Antibody swaps against the exodeoxyribonuclease 7 small subunit

The target is the exodeoxyribonuclease 7 small subunit of Mycobacterium avium: MANNKKDEQAAAATPISRLGYEACRDELIEVVRQLEQGGLDLDASLNLWERGEQLAKRCEEHLAGARKRIEDALAAGEADDD

The starting binder is an antibody Fv: VH: EVQLVQSGAEVKKPGESLKISCKGSGYTFTSYYIGWVRQMPGKGLEWMGIIFPFLSYKRYSPSFQGQVTISADKSITTAYLQWSSLKASDTAMYYCARAFFDSYLDYWGQGTLVTVSS VL: DIVMTQTPLSSPVTLGQPASISCRSSQSLEDVFGEILLSWLQQRPGQPPRLLIYDASTRASGVPDRFSGSGAGTDFTLKISRVEAEDVGVYYCMQVLEYPHTFGGGTKVEIK

Structure prediction before any mutation:
Amino acid sequence: MANNKKDEQAAAATPISRLGYEACRDELIEVVRQLEQGGLDLDASLNLWERGEQLAKRCEEHLAGARKRIEDALAAGEADDD
Amino acid sequence: EVQLVQSGAEVKKPGESLKISCKGSGYTFTSYYIGWVRQMPGKGLEWMGIIFPFLSYKRYSPSFQGQVTISADKSITTAYLQWSSLKASDTAMYYCARAFFDSYLDYWGQGTLVTVSS
Amino acid sequence: DIVMTQTPLSSPVTLGQPASISCRSSQSLEDVFGEILLSWLQQRPGQPPRLLIYDASTRASGVPDRFSGSGAGTDFTLKISRVEAEDVGVYYCMQVLEYPHTFGGGTKVEIK
């Protein structure tokens, strides 16, 4: 089917896959602030909400990575103790 | 082609205000963070801060927090760096640069020389 | 803040010979996914900086293969295998692991 120009421009929005934790957290805070402020049309609100969901997932990935790093460091320390 | 074109050199006196510009073209402006970097005469590079125009999200280096204002106007694909009251110590070259995500500065403007003297 | 320390301050090099620039960070630049968040920039005389290397070892588009980056943890190196006249300038390392992003003090490469 024919692509909508609006959909193509939305697909060009910044990907999240390499955002650092602080950027993800701070963008998420800003997305929530803008949604709570109101005054956006439906399309703009959905775009922000979808980005917010992706930012939240990326934040969780950072936190899981931090936990794994700690677990790996503790395992390495236990091996040395033997 | 990706271009960042900065406004021309400025000669100012202490206490005057100033707003310099950085116009992006050849890419989707709202899709990339823009960073600002200072280079004092004969010195190295200093990261001043970054802005994401899509959200107007910005982050300053602590050294520049409260000293400058970073902003953007999405409708004319332009980022700004602004002082309310210039000091002689603000004399420097100022660069804008596009960021890869929130990080690496992959395309740079030509620089804006700001000279502040009595 | 992560402190970035570059050595040497100046590197005079004979044309066609190698140059090596060192950068040390005050803490590891590895993120929780294992990426090394370090870049190298080149600033030719009278020009803006240019991205050479990102992720410690990946060349940016259009950068000649005589430039290579290496390192892990806190110690990083930029090498120019055969210095050409156009390589004269100041080279900076830059960490992008955490805010504020910080640069090394720079290393001037010059022809002797």

The site includes a target loop, T14 to G20, and helical surfaces. The heavy chain covers the loop and helical residues such as E27, L48 and R51, while the light chain reaches R18 and the stretch from R58 to R69. Numbering is sequential along each chain. All structures and binding changes here are computed predictions, not measurements. Each trial alters the template, the best design so far.

Does combining heavy-chain D to F at position 102 with light-chain V to L at position 32 and E to Q at position 98 impair binding? Yes, predicted binding is badly impaired. Heavy-chain D102 originally rests against target L19 and A23 and hydrogen-bonds to the G20 backbone, while light-chain V32 meets target H62, G65 and A66. The variant cannot be placed reliably. Crowding at 102 is plausible, but no swap is isolated.

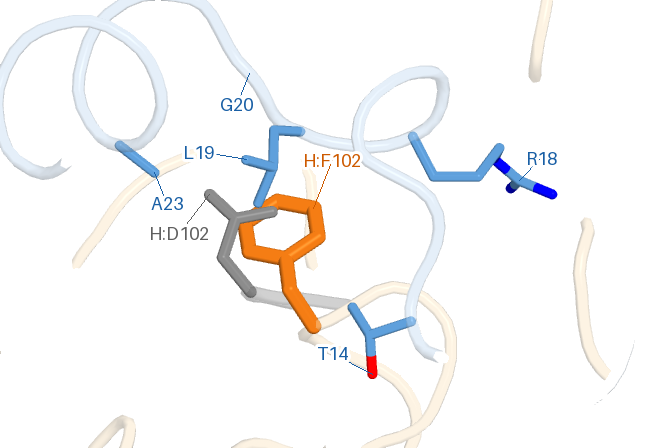
Heavy-chain D to F at position 102, with the old side chain gray, the new one orange and target residues, including L19, G20 and A23, blue. Throughout, dashed lines are the polar contacts of just the one model drawn; the text goes by what most predictions agree on, which may be fewer bonds.

Is it correct to say that heavy-chain F to Q at position 100 with Y to E at position 104 outperforms the template? No, predicted performance is on par. Both original rings only graze target R18. Heavy-chain Q100 makes no lasting contact and E104 stays marginal, so little changes.

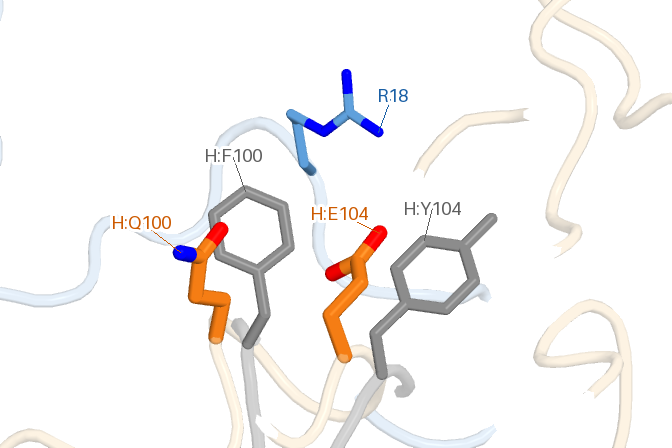
Heavy-chain F to Q at position 100 and Y to E at position 104, with target R18.

Any binding penalty from heavy-chain F to Y at position 54, F to G at position 100 and D to M at position 102? Yes, a large predicted penalty. The template's heavy-chain F54 lies against target L48 and R51, and its D102 holds the target loop, but the variant finds no convincing fit. A long side chain at 102 is again suspect, though glycine could also loosen the antibody loop.

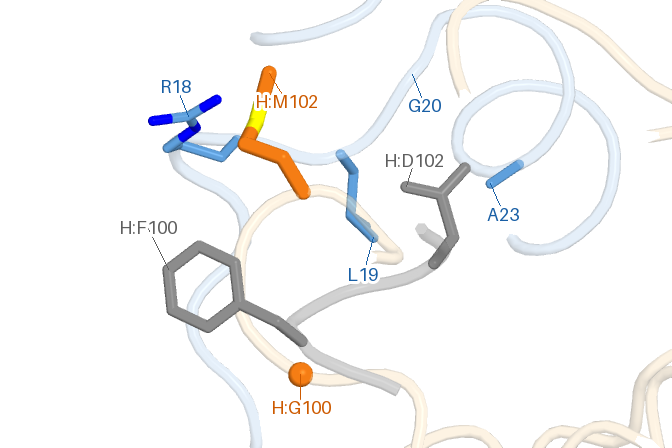
Heavy-chain D to M at position 102 and F to G at position 100, overlaid on the template pose near target R18 to G20.

Does heavy-chain T to N at position 28 with light-chain E to W at position 35 impair binding? No, it improves predicted binding, and both swaps enter the template. Light-chain W35 packs against target R18, which the glutamate only skims, and heavy-chain N28 gains a faint touch on target A12. A broad ring suits arginine's flat end, so tryptophan may contribute more, though it is not tested alone.

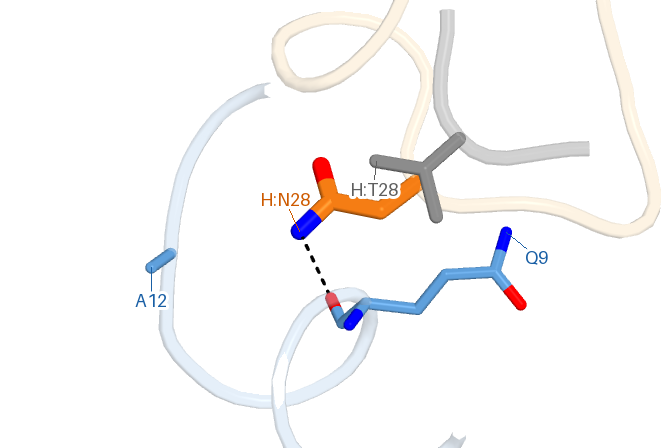
Heavy-chain T to N at position 28, with target Q9 and A12.

Is it correct that heavy-chain N to Y at position 28 with F to T at position 100 outperforms the template? No, it is predicted to underperform severely. Heavy-chain N28 only brushes target A12 and heavy-chain F100 has no lasting contact, yet the variant has no dependable pose. The contacts do not explain this loss.

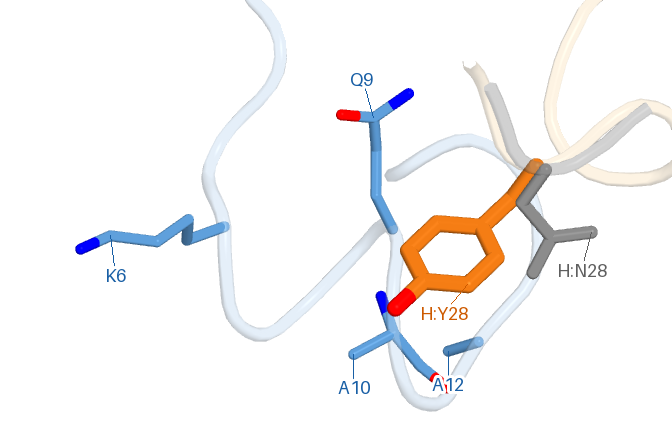
Heavy-chain N to Y at position 28, overlaid on the template pose near target K6, Q9, A10 and A12.

Any binding penalty from heavy-chain F to E at position 101 and D to P at position 102? None is predicted, and no bonus either. Position 101 trades packing against target T14, P15 and L19 for a salt bridge to R18. Proline gives up the bond to target G20 but lies against T14, R18 and L19. Gains and losses appear to cancel, and the template stays.

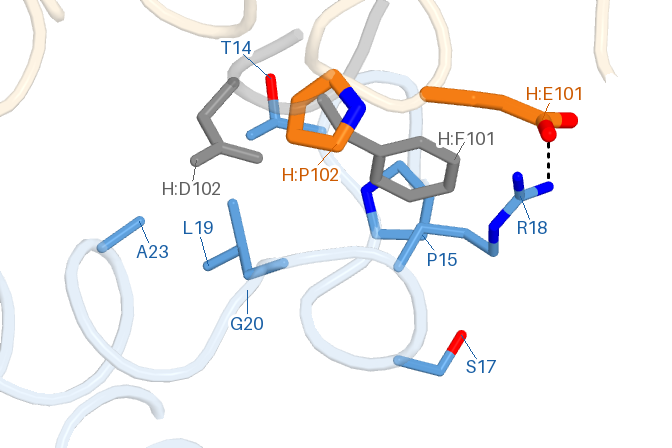
Heavy-chain F to E at position 101 and D to P at position 102, with target T14, R18, L19 and G20.

Does heavy-chain S to A at position 31 with F to E at position 101 impair binding? No, modelled binding improves, and both swaps are kept. Where phenylalanine only packs, heavy-chain E101 hydrogen-bonds to the backbone of target S17, R18 and L19, whose NH groups suit oxygen acceptors. Position 31 exchanges bonds to target A12 and T14 for packing against A11, and heavy-chain N28 and T30 now reach target D7 and A11. Either region could supply the gain.

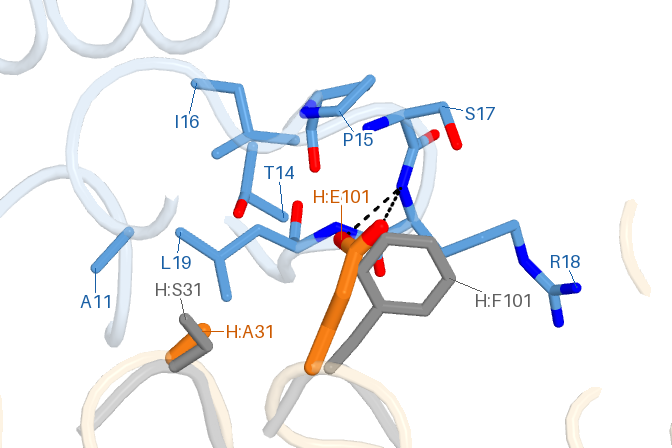
Heavy-chain F to E at position 101 and S to A at position 31, with target A11 and T14 to L19.

Does heavy-chain E to H at position 101, with light-chain E to D at position 30 and F to Q at position 33, outperform the template? No, it falls far behind in the prediction. Histidine bonds to the target backbone at P15 instead of S17 to L19, and contacts with D7 and A11 are lost. Light-chain Q33 replaces ring packing on target R58, E61 and H62 with hydrogen bonds, while light-chain position 30 keeps its backbone bond to target R69. The swaps at 101 and 33 seem the likelier causes.

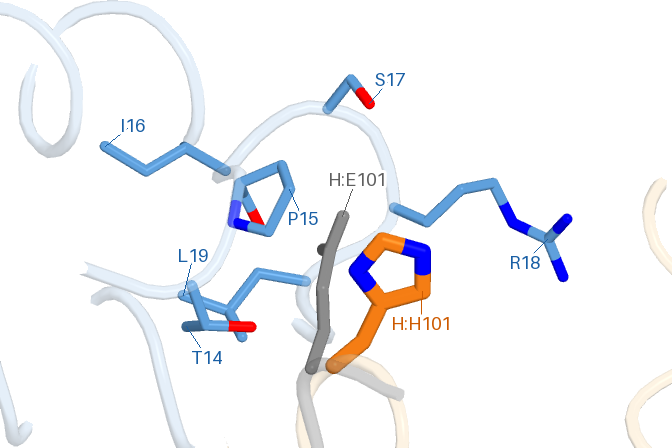
Heavy-chain E to H at position 101, with target T14 to L19.

Any binding penalty from heavy-chain F to N at position 52, E to A at position 101 and D to N at position 102? Yes, a predicted penalty. Heavy-chain N52 bonds to target E27 but loses the ring's packing against E27 and R51. Alanine's side chain cannot hydrogen-bond to the loop, and heavy-chain N28 and T30 lose contact. Heavy-chain N102 preserves the bond to target G20, so it looks the mildest swap.

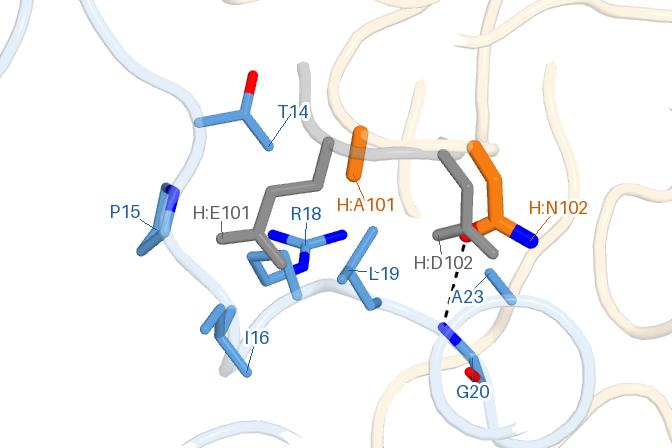
Heavy-chain E to A at position 101 and D to N at position 102, with target T14, R18, L19 and G20.

Does heavy-chain F to I at position 100 with Y to F at position 104 impair binding? No, predicted binding is left intact, and the template is unchanged. Packing against target R18 passes from position 100 to 104, apparently an even trade. Heavy-chain D102 loses its bond to target G20, suggesting that this bond is dispensable.

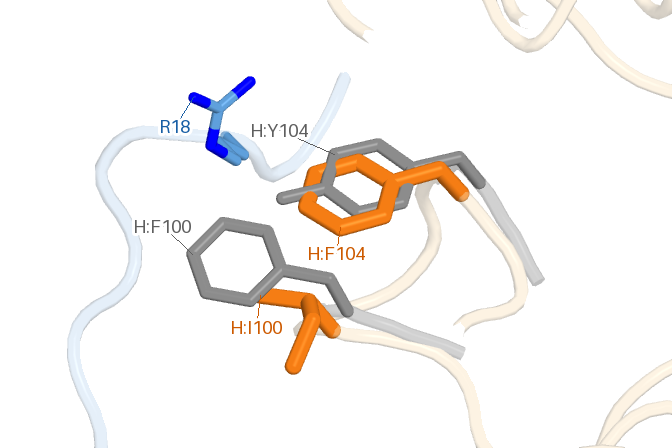
Heavy-chain F to I at position 100 and Y to F at position 104, with target R18.

Is it correct that heavy-chain A to V at position 31 with F to L at position 54 outperforms the template? No, it is predicted to underperform. Heavy-chain F54 now nestles between target E8, A11 and A12 and target N47, L48 and R51, whereas leucine merely grazes R51. Valine loses alanine's contact with target A11, and heavy-chain N28 and T30 disengage. The ring probably fills this space better, although valine may share the blame.

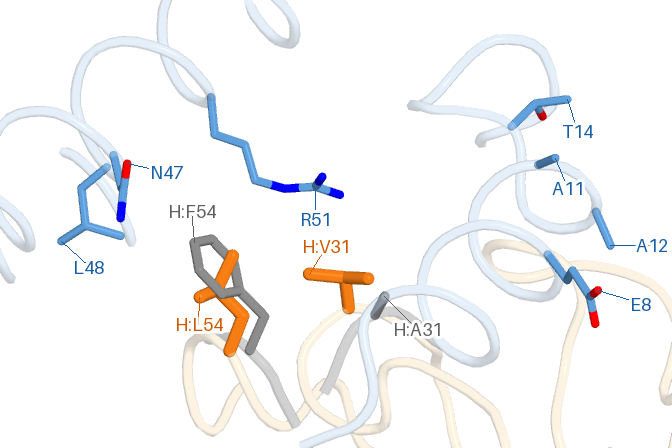
Heavy-chain F to L at position 54 and A to V at position 31, with target E8, A11, L48 and R51.

Any binding penalty from heavy-chain E to Q at position 101 and light-chain E to Y at position 30? None is computed, nor any bonus, so neither is kept. Glutamine reproduces the bonds to the target backbone at S17 to L19, suggesting that shape and hydrogen bonding matter more here than charge. Light-chain position 30 holds target R69 through its own backbone, which tyrosine also offers.

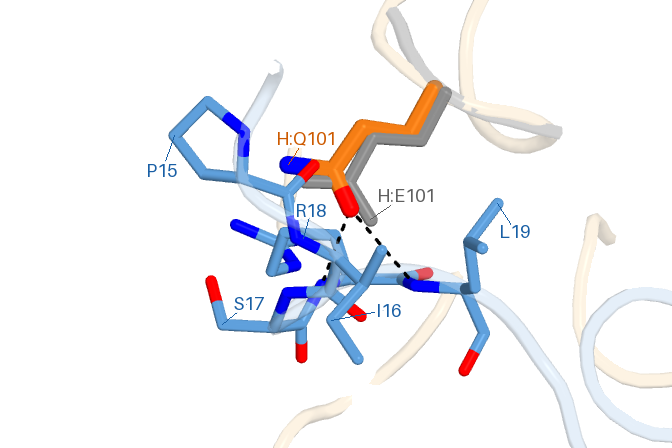
Heavy-chain E to Q at position 101, with target P15 to L19.

Does combining heavy-chain R to T at position 59, D to P at position 102 and S to V at position 103 impair binding? No, it improves predicted binding, and all three join the template. Proline settles against target I16 and L19, and valine adds packing on R18 that serine lacks. Threonine gives up salt bridges to target E22 and D26 but removes a positive charge near R25. Closer nonpolar fit and less repulsion may outweigh the lost bonds, though the contributions cannot be separated.

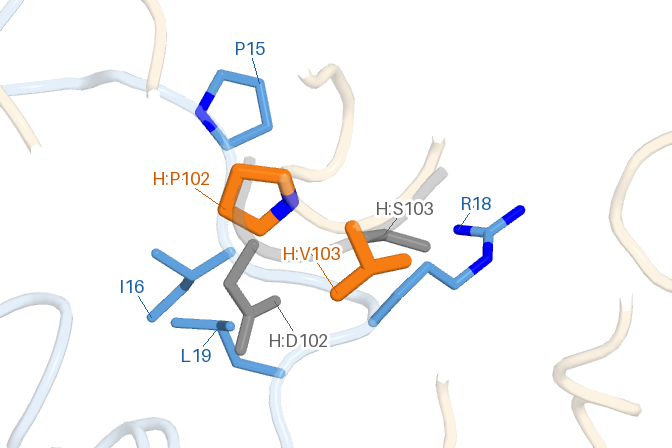
Heavy-chain D to P at position 102 and S to V at position 103, with the old binder overlaid on the new pose near target I16, R18 and L19.

Does heavy-chain Y to R at position 57 with P to E at position 102 outperform the template? No, it is predicted to do far worse. The swaps remove a ring lying along target D26, E27 and E30 and a proline against I16 and L19, leaving no credible pose. Arginine might seem suited to that acidic patch, but lost packing or a long, charged residue at 102 may override any attraction.

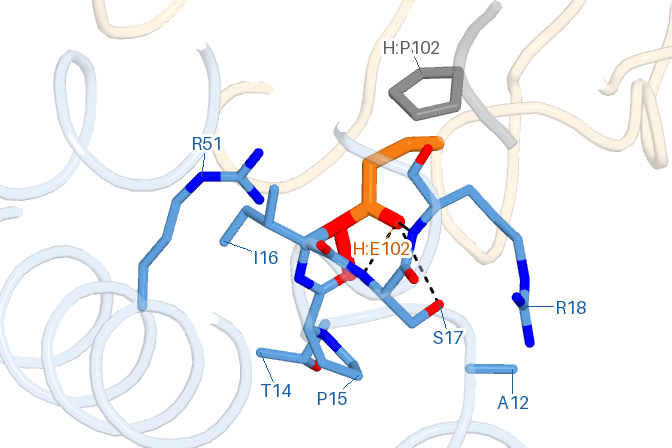
Heavy-chain P to E at position 102, with target T14 to R18 and R51.

Any binding penalty from heavy-chain Y to H at position 57 and E to Y at position 101, plus light-chain D to Y at position 55? Yes, a steep predicted penalty. Both replaced acids form salt bridges with target R18 in the template, and the variant cannot be positioned with confidence. Bulky neutral rings probably suit that spot poorly, though the swap at 57 may also cost packing.

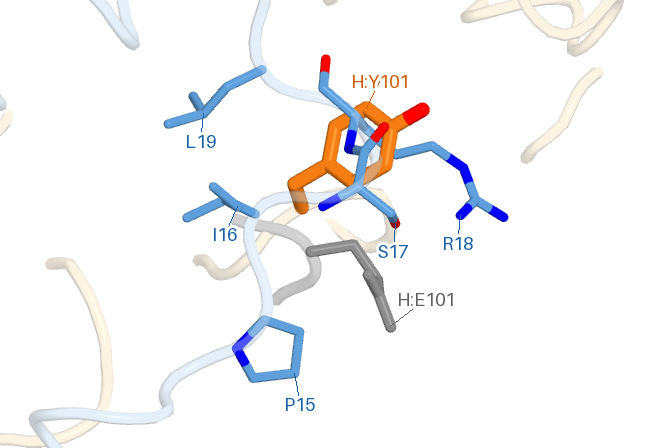
Heavy-chain E to Y at position 101, overlaid on the template pose near target P15 to L19.

Does heavy-chain V to E at position 103 with light-chain L to Q at position 37 impair binding? Yes, modelled binding is greatly impaired. Valine and leucine both press against target R18. In the variant the pose shifts, with glutamate just brushing target A23 and glutamine just brushing R18. This suggests that the arginine needs nonpolar neighbours as well as charge partners.

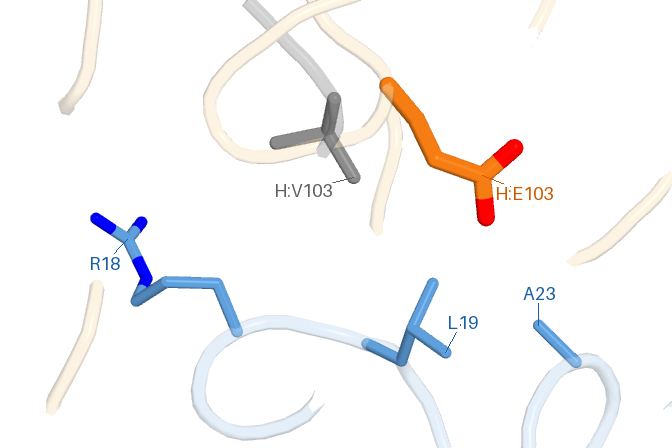
Heavy-chain V to E at position 103, with target R18, L19 and A23.

The best design comes from the thirteenth trial: VH: EVQLVQSGAEVKKPGESLKISCKGSGYNFTAYYIGWVRQMPGKGLEWMGIIFPFLSYKTYSPSFQGQVTISADKSITTAYLQWSSLKASDTAMYYCARAFEPVYLDYWGQGTLVTVSS VL: DIVMTQTPLSSPVTLGQPASISCRSSQSLEDVFGWILLSWLQQRPGQPPRLLIYDASTRASGVPDRFSGSGAGTDFTLKISRVEAEDVGVYYCMQVLEYPHTFGGGTKVEIK

It carries heavy-chain N28, A31, T59, E101, P102 and V103, plus light-chain W35. Its interface is confidently modelled, and its predicted binding is far better than the starting design's.

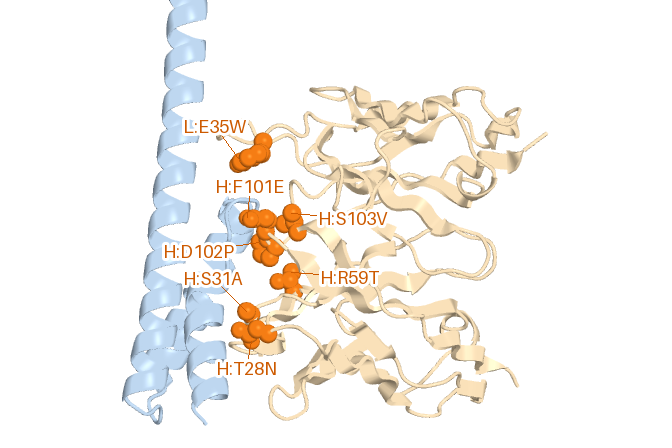
The final complex, with the target pale blue, the binder pale orange and side chains that differ from the start as orange spheres.

The predictions favor a binder that surrounds target R18 and its loop. Heavy-chain E101 and light-chain D55 supply salt bridges, while heavy-chain V103 and light-chain W35 and L37 supply nonpolar packing. Heavy-chain position 101 suits a side chain that hydrogen-bonds to the loop, with Q matching E where tested, and 102 suits a compact residue such as proline. Along the target helices, the predictions favor keeping rings at heavy-chain 52, 54 and 57 and light-chain 33, with a small residue at heavy-chain 31. They disfavor long side chains at heavy-chain 102, histidine or tyrosine at 101, and polar replacements for heavy-chain V103 and light-chain L37. Because every trial combines swaps, each of these preferences remains an inference.